A minibinder against rubrerythrin

The target is a rubrerythrin from Gammaproteobacteria, or possibly one domain of it, with this sequence: MRFEQVRDILGHAREFHKYLGEFYQNLVEQEEAARIKMLLEYLGRHEKFLEQGIASFEENASEQVLDTWFQFTQDKATLKLPNGNNIKSNMSVEDVIRMGLELDNCLIKLYKDAAEESEVPEVKEVFNNLLKMEQEEEHHLVRAALDSRDI

The starting design is a 90-residue minibinder: SESELDEMFLRIAKKVEPYDPDAILFLIKLMDVIEEYKDEDLNIKITIEDGVIRARIKDENGEVKEYSYELKSSKVEDDTFTLRLRRKKR

Predicted complex (target, then binder):
Amino acid sequence: MRFEQVRDILGHAREFHKYLGEFYQNLVEQEEAARIKMLLEYLGRHEKFLEQGIASFEENASEQVLDTWFQFTQDKATLKLPNGNNIKSNMSVEDVIRMGLELDNCLIKLYKDAAEESEVPEVKEVFNNLLKMEQEEEHHLVRAALDSRDI
Amino acid sequence: SESELDEMFLRIAKKVEPYDPDAILFLIKLMDVIEEYKDEDLNIKITIEDGVIRARIKDENGEVKEYSYELKSSKVEDDTFTLRLRRKKR
């Protein structure tokens, strides 16, 4: 069993979103296809929005909330940083969407686990809101992948 | 040219993205539509007017297709983008 505080989980999540935003922006600079650049900027903006949302909550939350402890049963979600060396050249729209969905799934699992393990209503609400935002992004990306004719 | 098409879309994207990032997905799908014309010369007009992106694509036969997207914000400045896309047969 492992114990973590709300502040630690939020800090890790915020830094992960910050890293993803920077990762997507660096890919923008490496890509030549306008369509791919635009999609990467979209993904980067989403990550920056979530980073800022977490930072805002950290600034406004009480120390009591931030110092709340979680007890994780061993299935701690692992946030794996993407490795730029594994990024193939000439990515398609589908490739970028698949990458975004894989990274979002890691966050969805983390936020779902955190919401389920919390007994404090305010903490549970924060992680449920983050979970909802990531699930909405997932739906947007899936919709973008399914039918290019449906504008 | 195709580079001019890309440049036009990148300029539109920079203008709308700060106010409504979901508009980027519309622009990407619009580029897919343009690619379906393959070897046809096209006249493309995209306007931002009163918070609405409107696109008119006129093909070689004079046939026009129109597409629109309502921005989440009316703060995007009105603008007009036009391009005569010339294509070479393969």

The site has two parts. One target helix presents A34, M38, L39 and Y42, a largely nonpolar strip bordered by the charged R35, K37, E41 and R45. Nearby, a helical stretch bearing H140 and A144 leads into a loop with D147, S148 and I151. The binder meets this surface mainly through its first two helices. All structures and effects on binding described here are a prediction model's estimates, presumably reasonable but not measured.

Each variant is made from the incumbent, the best design so far, which at first is the starting design. Substitutions are always in the binder.

With A13->S, E17->I, I24->N and F81->I introduced, the predicted affinity for the target falls sharply. In the incumbent, A13 rests against the target's M38, I24 against M38 and Y42, and E17 forms a salt bridge with the target's R45; F81 makes no lasting contact. The variant has no reliable placement on the target, so its contacts are unknown. A polar asparagine facing methionine and tyrosine is a plausible liability, though its effect cannot be separated from the rest.

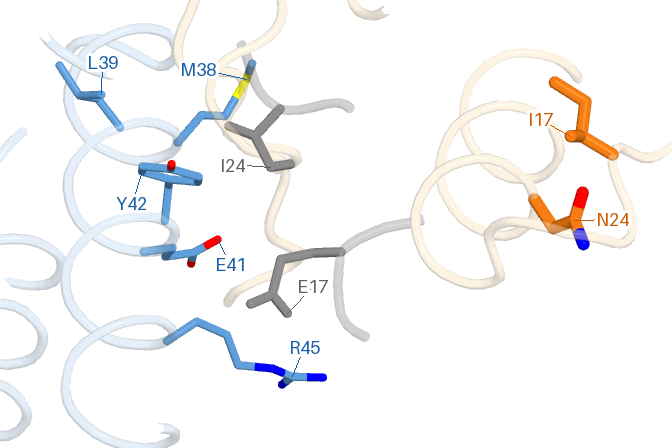
I24->N and E17->I, overlaid on the incumbent's pose near target M38, Y42 and R45, with old side chains gray, new ones orange and target residues blue. Only one of the repeated predictions is pictured each time, with dashes for its possible hydrogen bonds; the text goes by what most predictions agree on, which may be fewer bonds.

The complex between the target and the L30->Q, D32->A variant is predicted to hold far less tightly than the incumbent's. L30 only grazes the target's I151, whereas D32 pairs with the target's R35 and lies against S148. No dependable pose emerges, but alanine cannot form a salt bridge, and losing a partner for R35 may account for part of the decline.

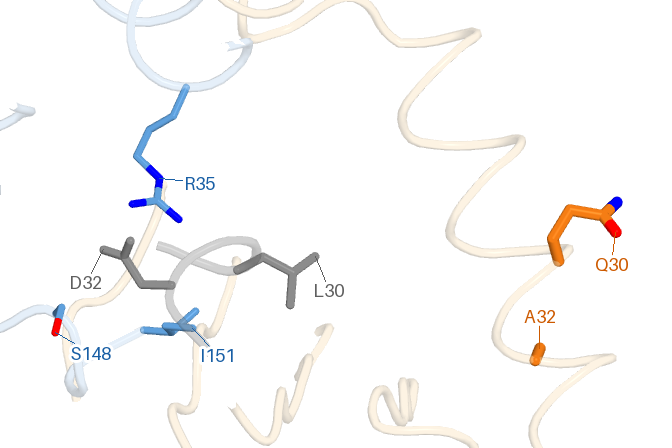
D32->A and L30->Q, overlaid on the incumbent's pose near target R35, S148 and I151.

The binder is modified through L25->F and I28->A, and its computed affinity falls. Both positions lie in the second helix, where L25 touches the target's Y42 and I28 nestles among R35, M38 and L39. The new arrangement is uncertain. Alanine would probably leave a hollow at the center of the interface, which a larger ring one turn away need not fill.

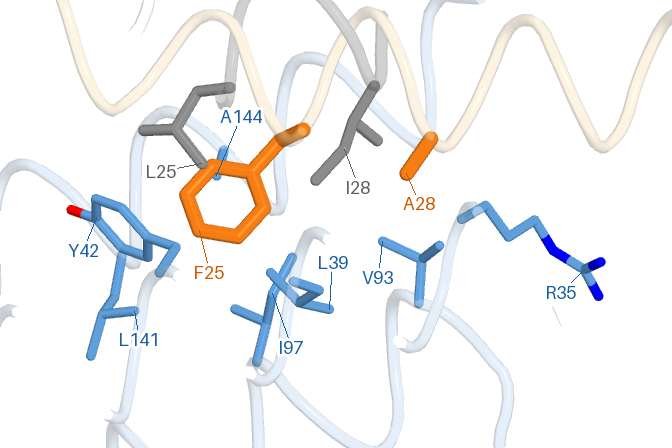
L25->F and I28->A, with target R35, L39, Y42 and A144.

Assuming the binder acquires A13->L, P18->A, L25->E and M31->L, the complex is expected to be less stable. Beforehand, A13 and M31 both touch the target's M38, L25 meets Y42, and the backbone of P18 hydrogen-bonds to R45. The variant cannot be placed with confidence. One possible cost is the glutamate at 25, since a charge must give up water to occupy a leucine's place.

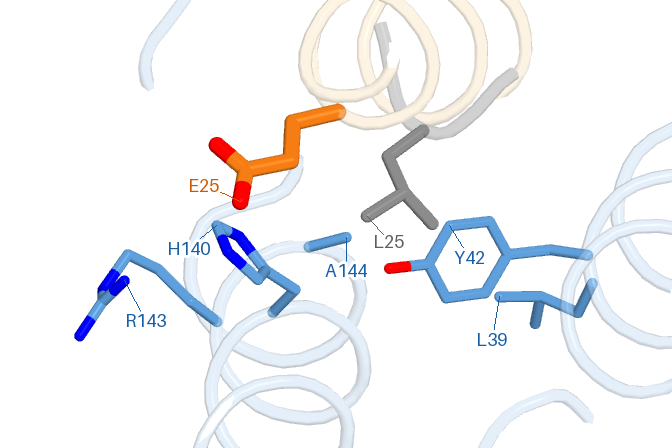
L25->E, with target L39, Y42, H140 and A144.

With D6->M, L25->W, L27->M and E35->P applied, modelled binding is reduced. The original side chains at 6, 25 and 27 meet the target's A34, Y42 and M38, respectively, and the binder's E35 pairs with the target's R35. Proline removes that charge and tends to disrupt a helix, while tryptophan demands much more room than leucine. Without a trustworthy pose, neither can be singled out.

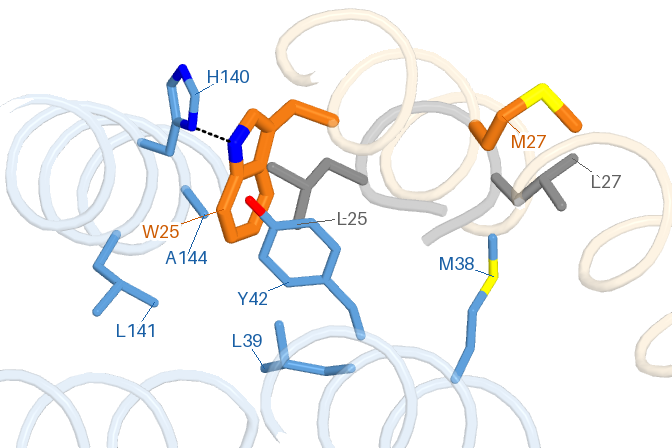
L25->W and L27->M, with target M38, Y42, H140 and A144.

With I12->L, E17->M, I24->F and E49->K, predicted binding comes out weaker than for the incumbent. I12 and E49 have no persistent contact with the target, which directs attention to E17, paired with the target's R45, and I24, seated on M38 and Y42. The variant's pose is unresolved, but a rigid phenyl ring may fit poorly in the space that isoleucine occupies.

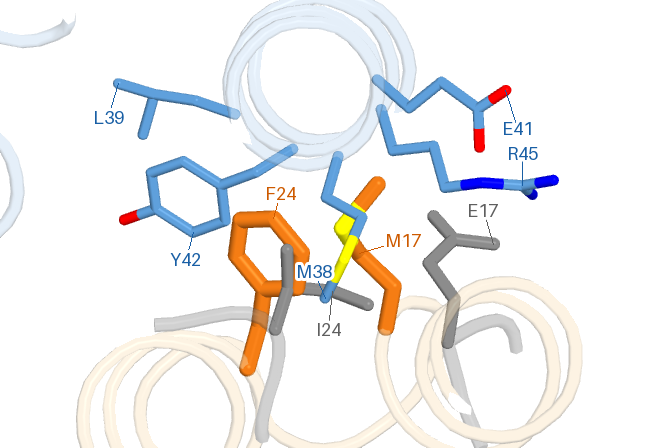
I24->F and E17->M, with target M38, E41, Y42 and R45.

With E17->M and I24->M introduced, the predicted affinity holds about steady. M17 gives up the salt bridge but lies along the target's E41 and R45, and M24 keeps the contacts with M38 and Y42. Elsewhere, the binder's F26 loses touch with the target's I151, and its M31 with M38. The charge at 17 thus appears dispensable, and a flexible nonpolar chain seems acceptable at 24, which adds to the suspicion on phenylalanine there. The starting design remains the incumbent.

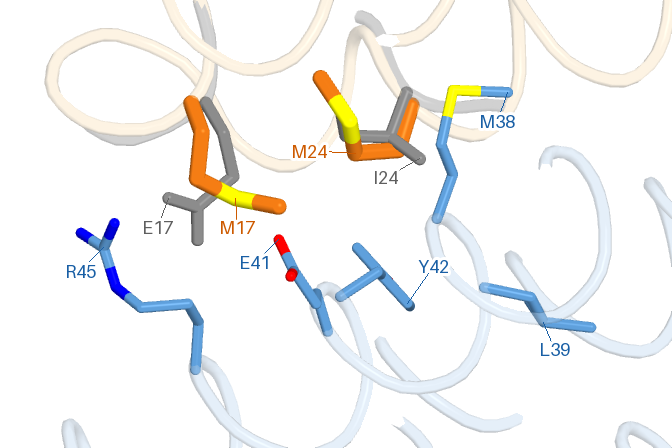
E17->M and I24->M, with target M38, E41, Y42 and R45.

The I12->L, E17->M, I24->F, F26->W variant is predicted to bind the target far less tightly than the incumbent does. It repeats much of an earlier unfavorable set, again altering the residues that face the target's R45, M38 and Y42, and also enlarges the ring that meets I151. Phenylalanine at 24 is again a suspect, but no clear pose forms, and the contacts do not explain why this loss is deeper.

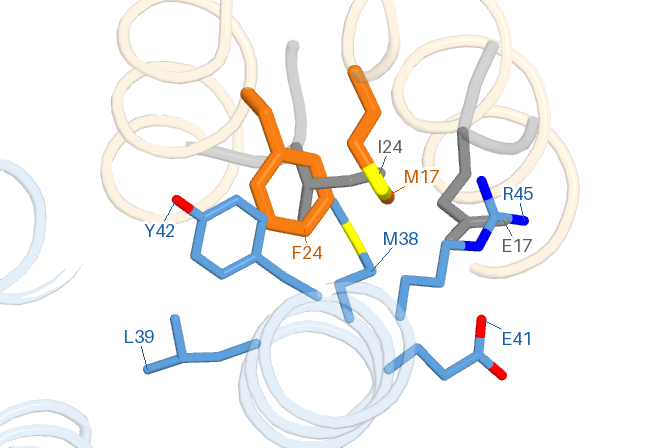
I24->F and E17->M, beside target M38, L39, Y42 and R45.

The binder is altered through D6->A and E17->R, and its modelled affinity drops steeply. In the incumbent's first helix, D6 touches the target's A34 and E17 pairs with R45. Although the variant's placement is unreliable, arginine at 17 would face another arginine, and such repulsion could cost much more than simply removing the charge. The shorter side chain at 6 may also contribute.

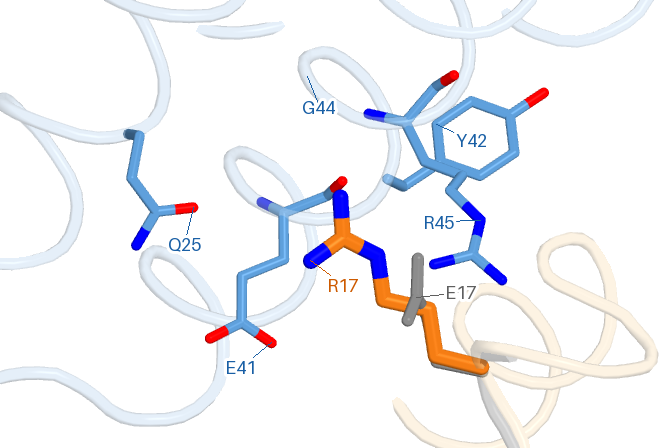
E17->R, overlaid on the incumbent's pose near target E41, Y42 and R45.

If the binder acquires M31->Y and D32->L, the complex is predicted to be less stable. These neighbors both engage the target's R35: M31 lies against it and M38, while D32 supplies an opposite charge. Their replacements' contacts cannot be read with confidence. Tyrosine may crowd the arginine, and leucine, like alanine before it at 32, offers no ionic pairing.

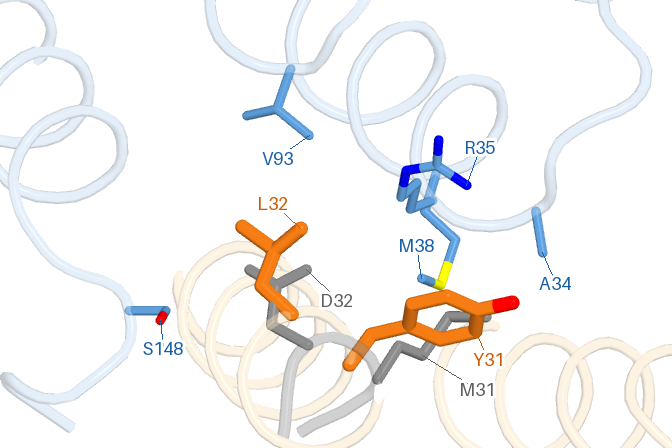
D32->L and M31->Y, with target R35, M38 and S148.

With F9->I and P18->Y applied, binding is expected to be reduced. F9 leans on the target's M38, and the smaller isoleucine may not reach as far. P18 bonds to the target's R45 through its backbone, which tyrosine could do in principle, but proline may help shape the end of the first helix. No well-defined pose is available to test either idea.

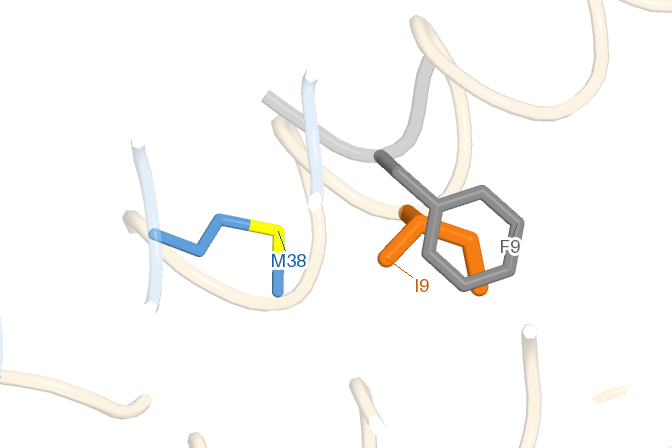
F9->I, with target M38.

With L25->M and M31->I, computed binding comes out weaker than for the incumbent. Both substitutions preserve nonpolar character, at positions that meet the target's Y42 and its R35 and M38, yet the variant finds no convincing orientation. Shape therefore seems to matter as well as hydrophobicity. Isoleucine, for example, branches close to the backbone and lacks methionine's reach.

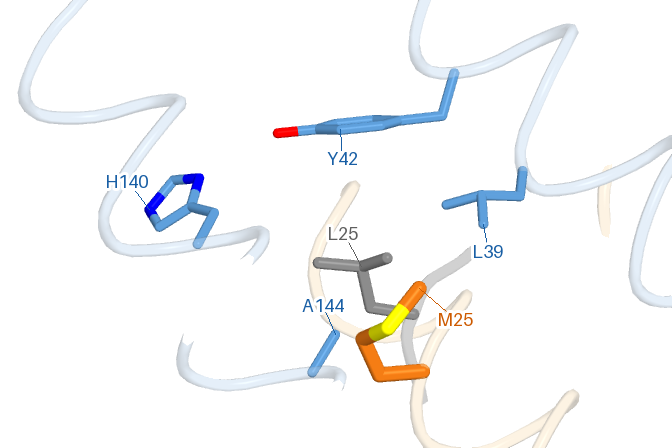
L25->M, with target L39, Y42, H140 and A144.

With L10->W, L27->K, L30->K and E35->D introduced, the predicted affinity falls greatly. Originally L10 fits against the target's A34 and K37, L27 covers M38, L30 brushes I151 and E35 pairs with R35. The variant has no secure pose, and several causes are possible: the lysines bring charge to nonpolar partners, tryptophan adds bulk, and aspartate shortens the reach toward R35.

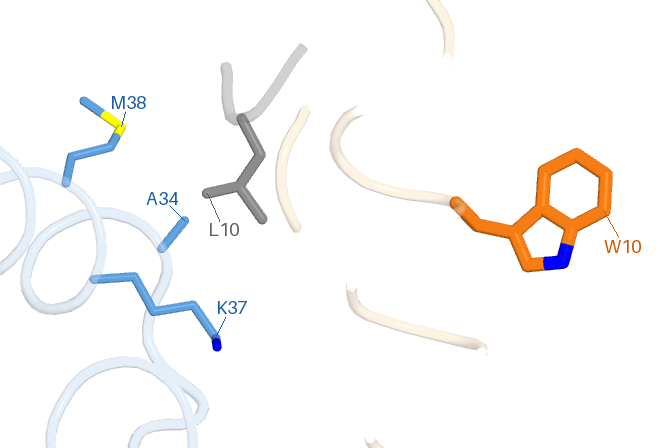
L10->W, overlaid on the incumbent's pose near target A34, K37 and M38.

The complex between the target and the E7->K, A13->S, E17->L, R56->K variant is predicted to hold more tightly than the incumbent's. Positions 7 and 56 make no sustained target contact before or after, and S13 touches the target's M38 as alanine did, although the binder's I28 loses its contact there. L17 trades the salt bridge for packing along the target's E41 and R45. Charged side chains have hydrocarbon stems, which leucine may cover well, but no substitution here is tested alone. This variant becomes the incumbent, and all four substitutions are carried forward.

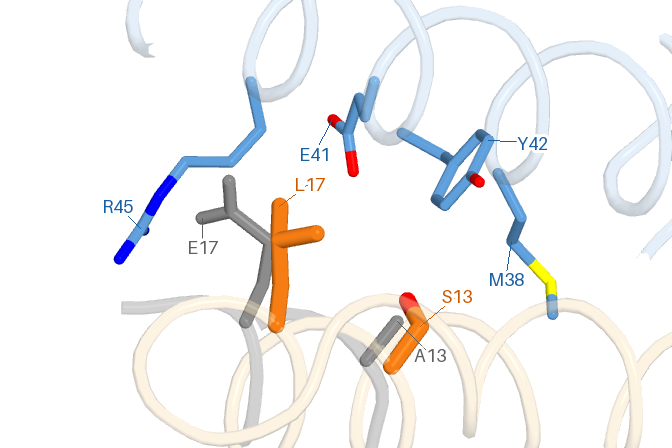
E17->L and A13->S, with target M38, E41, Y42 and R45.

Through K14->R, L25->E, K29->L and L30->F the binder is modified, and its computed affinity falls sharply. In the incumbent, K14 has no regular partner, L25 touches the target's A144 and L30 touches I151. K29 lies along the target's D147 and I151 and hydrogen-bonds to the D147 backbone, a bond that a leucine side chain cannot make. The new pose is uncertain, but that loss and the charge at 25 are both plausible causes.

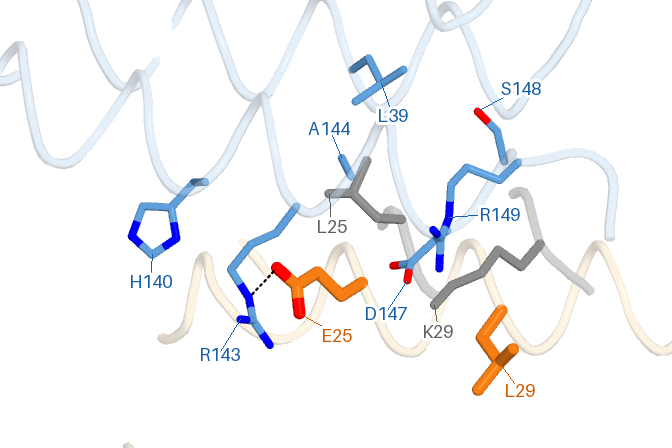
L25->E and K29->L, with target H140, A144, D147 and S148.

Assuming the binder acquires F26->W and K72->S, the complex is expected to be much more stable. W26 rests on the target's I151 as phenylalanine did, and the binder's I28 regains contact with the target's M38. Position 72, in a loop, has no consistent target contact in either form. The broader indole ring may cover I151 more fully, although its presence in an earlier, much poorer variant suggests that it cannot offset every change elsewhere. Both substitutions pass into the new incumbent.

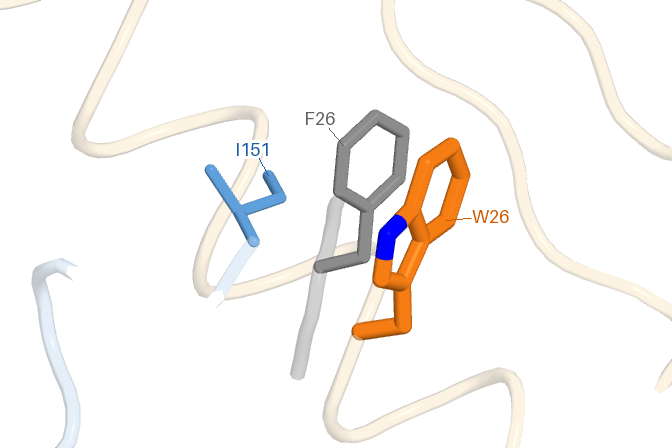
F26->W, with target I151.

With L25->G and M31->E applied, modelled binding is greatly reduced. L25 now spans the target's Y42, H140 and A144, linking the two parts of the site, whereas glycine merely skims A144, D147 and S148. E31 gains a salt bridge with the target's R35 but loses methionine's packing on R35 and M38, along with a backbone hydrogen bond to R35. Other contacts shift too, as the binder's L17 leaves E41 and R45 for Y42, and its L10 exchanges A34 for M38. An added ion pair apparently cannot repay the lost packing.

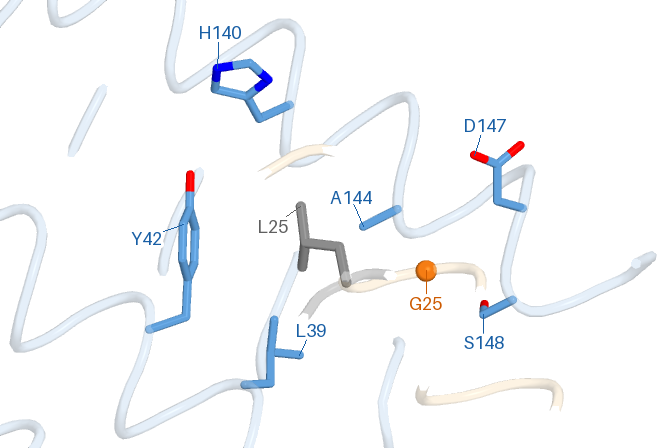
L25->G, with target Y42, H140, A144, D147 and S148.

With L10->E and W26->F, predicted binding comes out weaker than for the incumbent. E10 still touches the target's A34 and replaces leucine's packing on K37 with a salt bridge. The restored F26 no longer keeps hold of the target's I151. This agrees with a benefit from tryptophan at 26, although the charge at 10 may share responsibility, and neither substitution is kept.

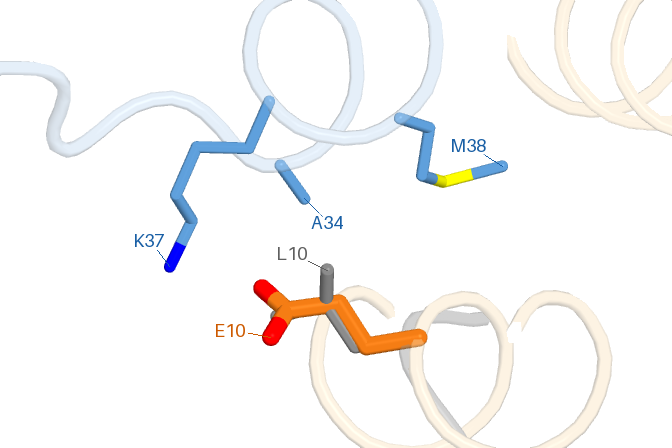
L10->E, with target A34, K37 and M38.

The best design overall carries E7->K, A13->S, E17->L, F26->W, R56->K and K72->S. It has a confidently modelled interface and is predicted to bind far better than the starting design. Its sequence is: SESELDKMFLRISKKVLPYDPDAILWLIKLMDVIEEYKDEDLNIKITIEDGVIRAKIKDENGEVKEYSYELSSSKVEDDTFTLRLRRKKR

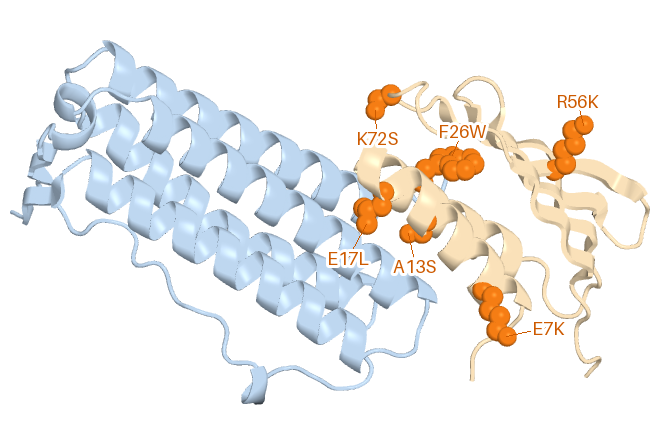
The whole final complex, with the target pale blue, the binder pale orange and the side chains that differ from the start as orange spheres.

The predictions favor a binder that covers the target's M38, L39 and Y42 with closely fitted, mostly nonpolar side chains. The binder's F9, I24, L27, I28 and M31 surround M38, together with a small residue at 13, while L10 covers A34 and K37 and L25 reaches from Y42 to H140 and A144. The favored combination also has leucine at 17, along the target's E41 and R45, and tryptophan at 26, which joins the binder's K29, L30, V33 and Y67 around I151. Polar contacts complete the fit, with the acidic D32 and E35 facing the target's R35, the P18 backbone bonding to R45, and D22 to H140.

Because substitutions come in groups, the things to avoid are inferences. The predictions disfavor variants that shrink 25 or 28, put charge at 10, 25, 27, 30 or 31, place asparagine or phenylalanine at 24, remove the acid at 32, or set an arginine at 17 opposite the target's R45. Every variant that replaces L25 fares worse, and neither variant that trades nonpolar packing for a new salt bridge is predicted to gain by it.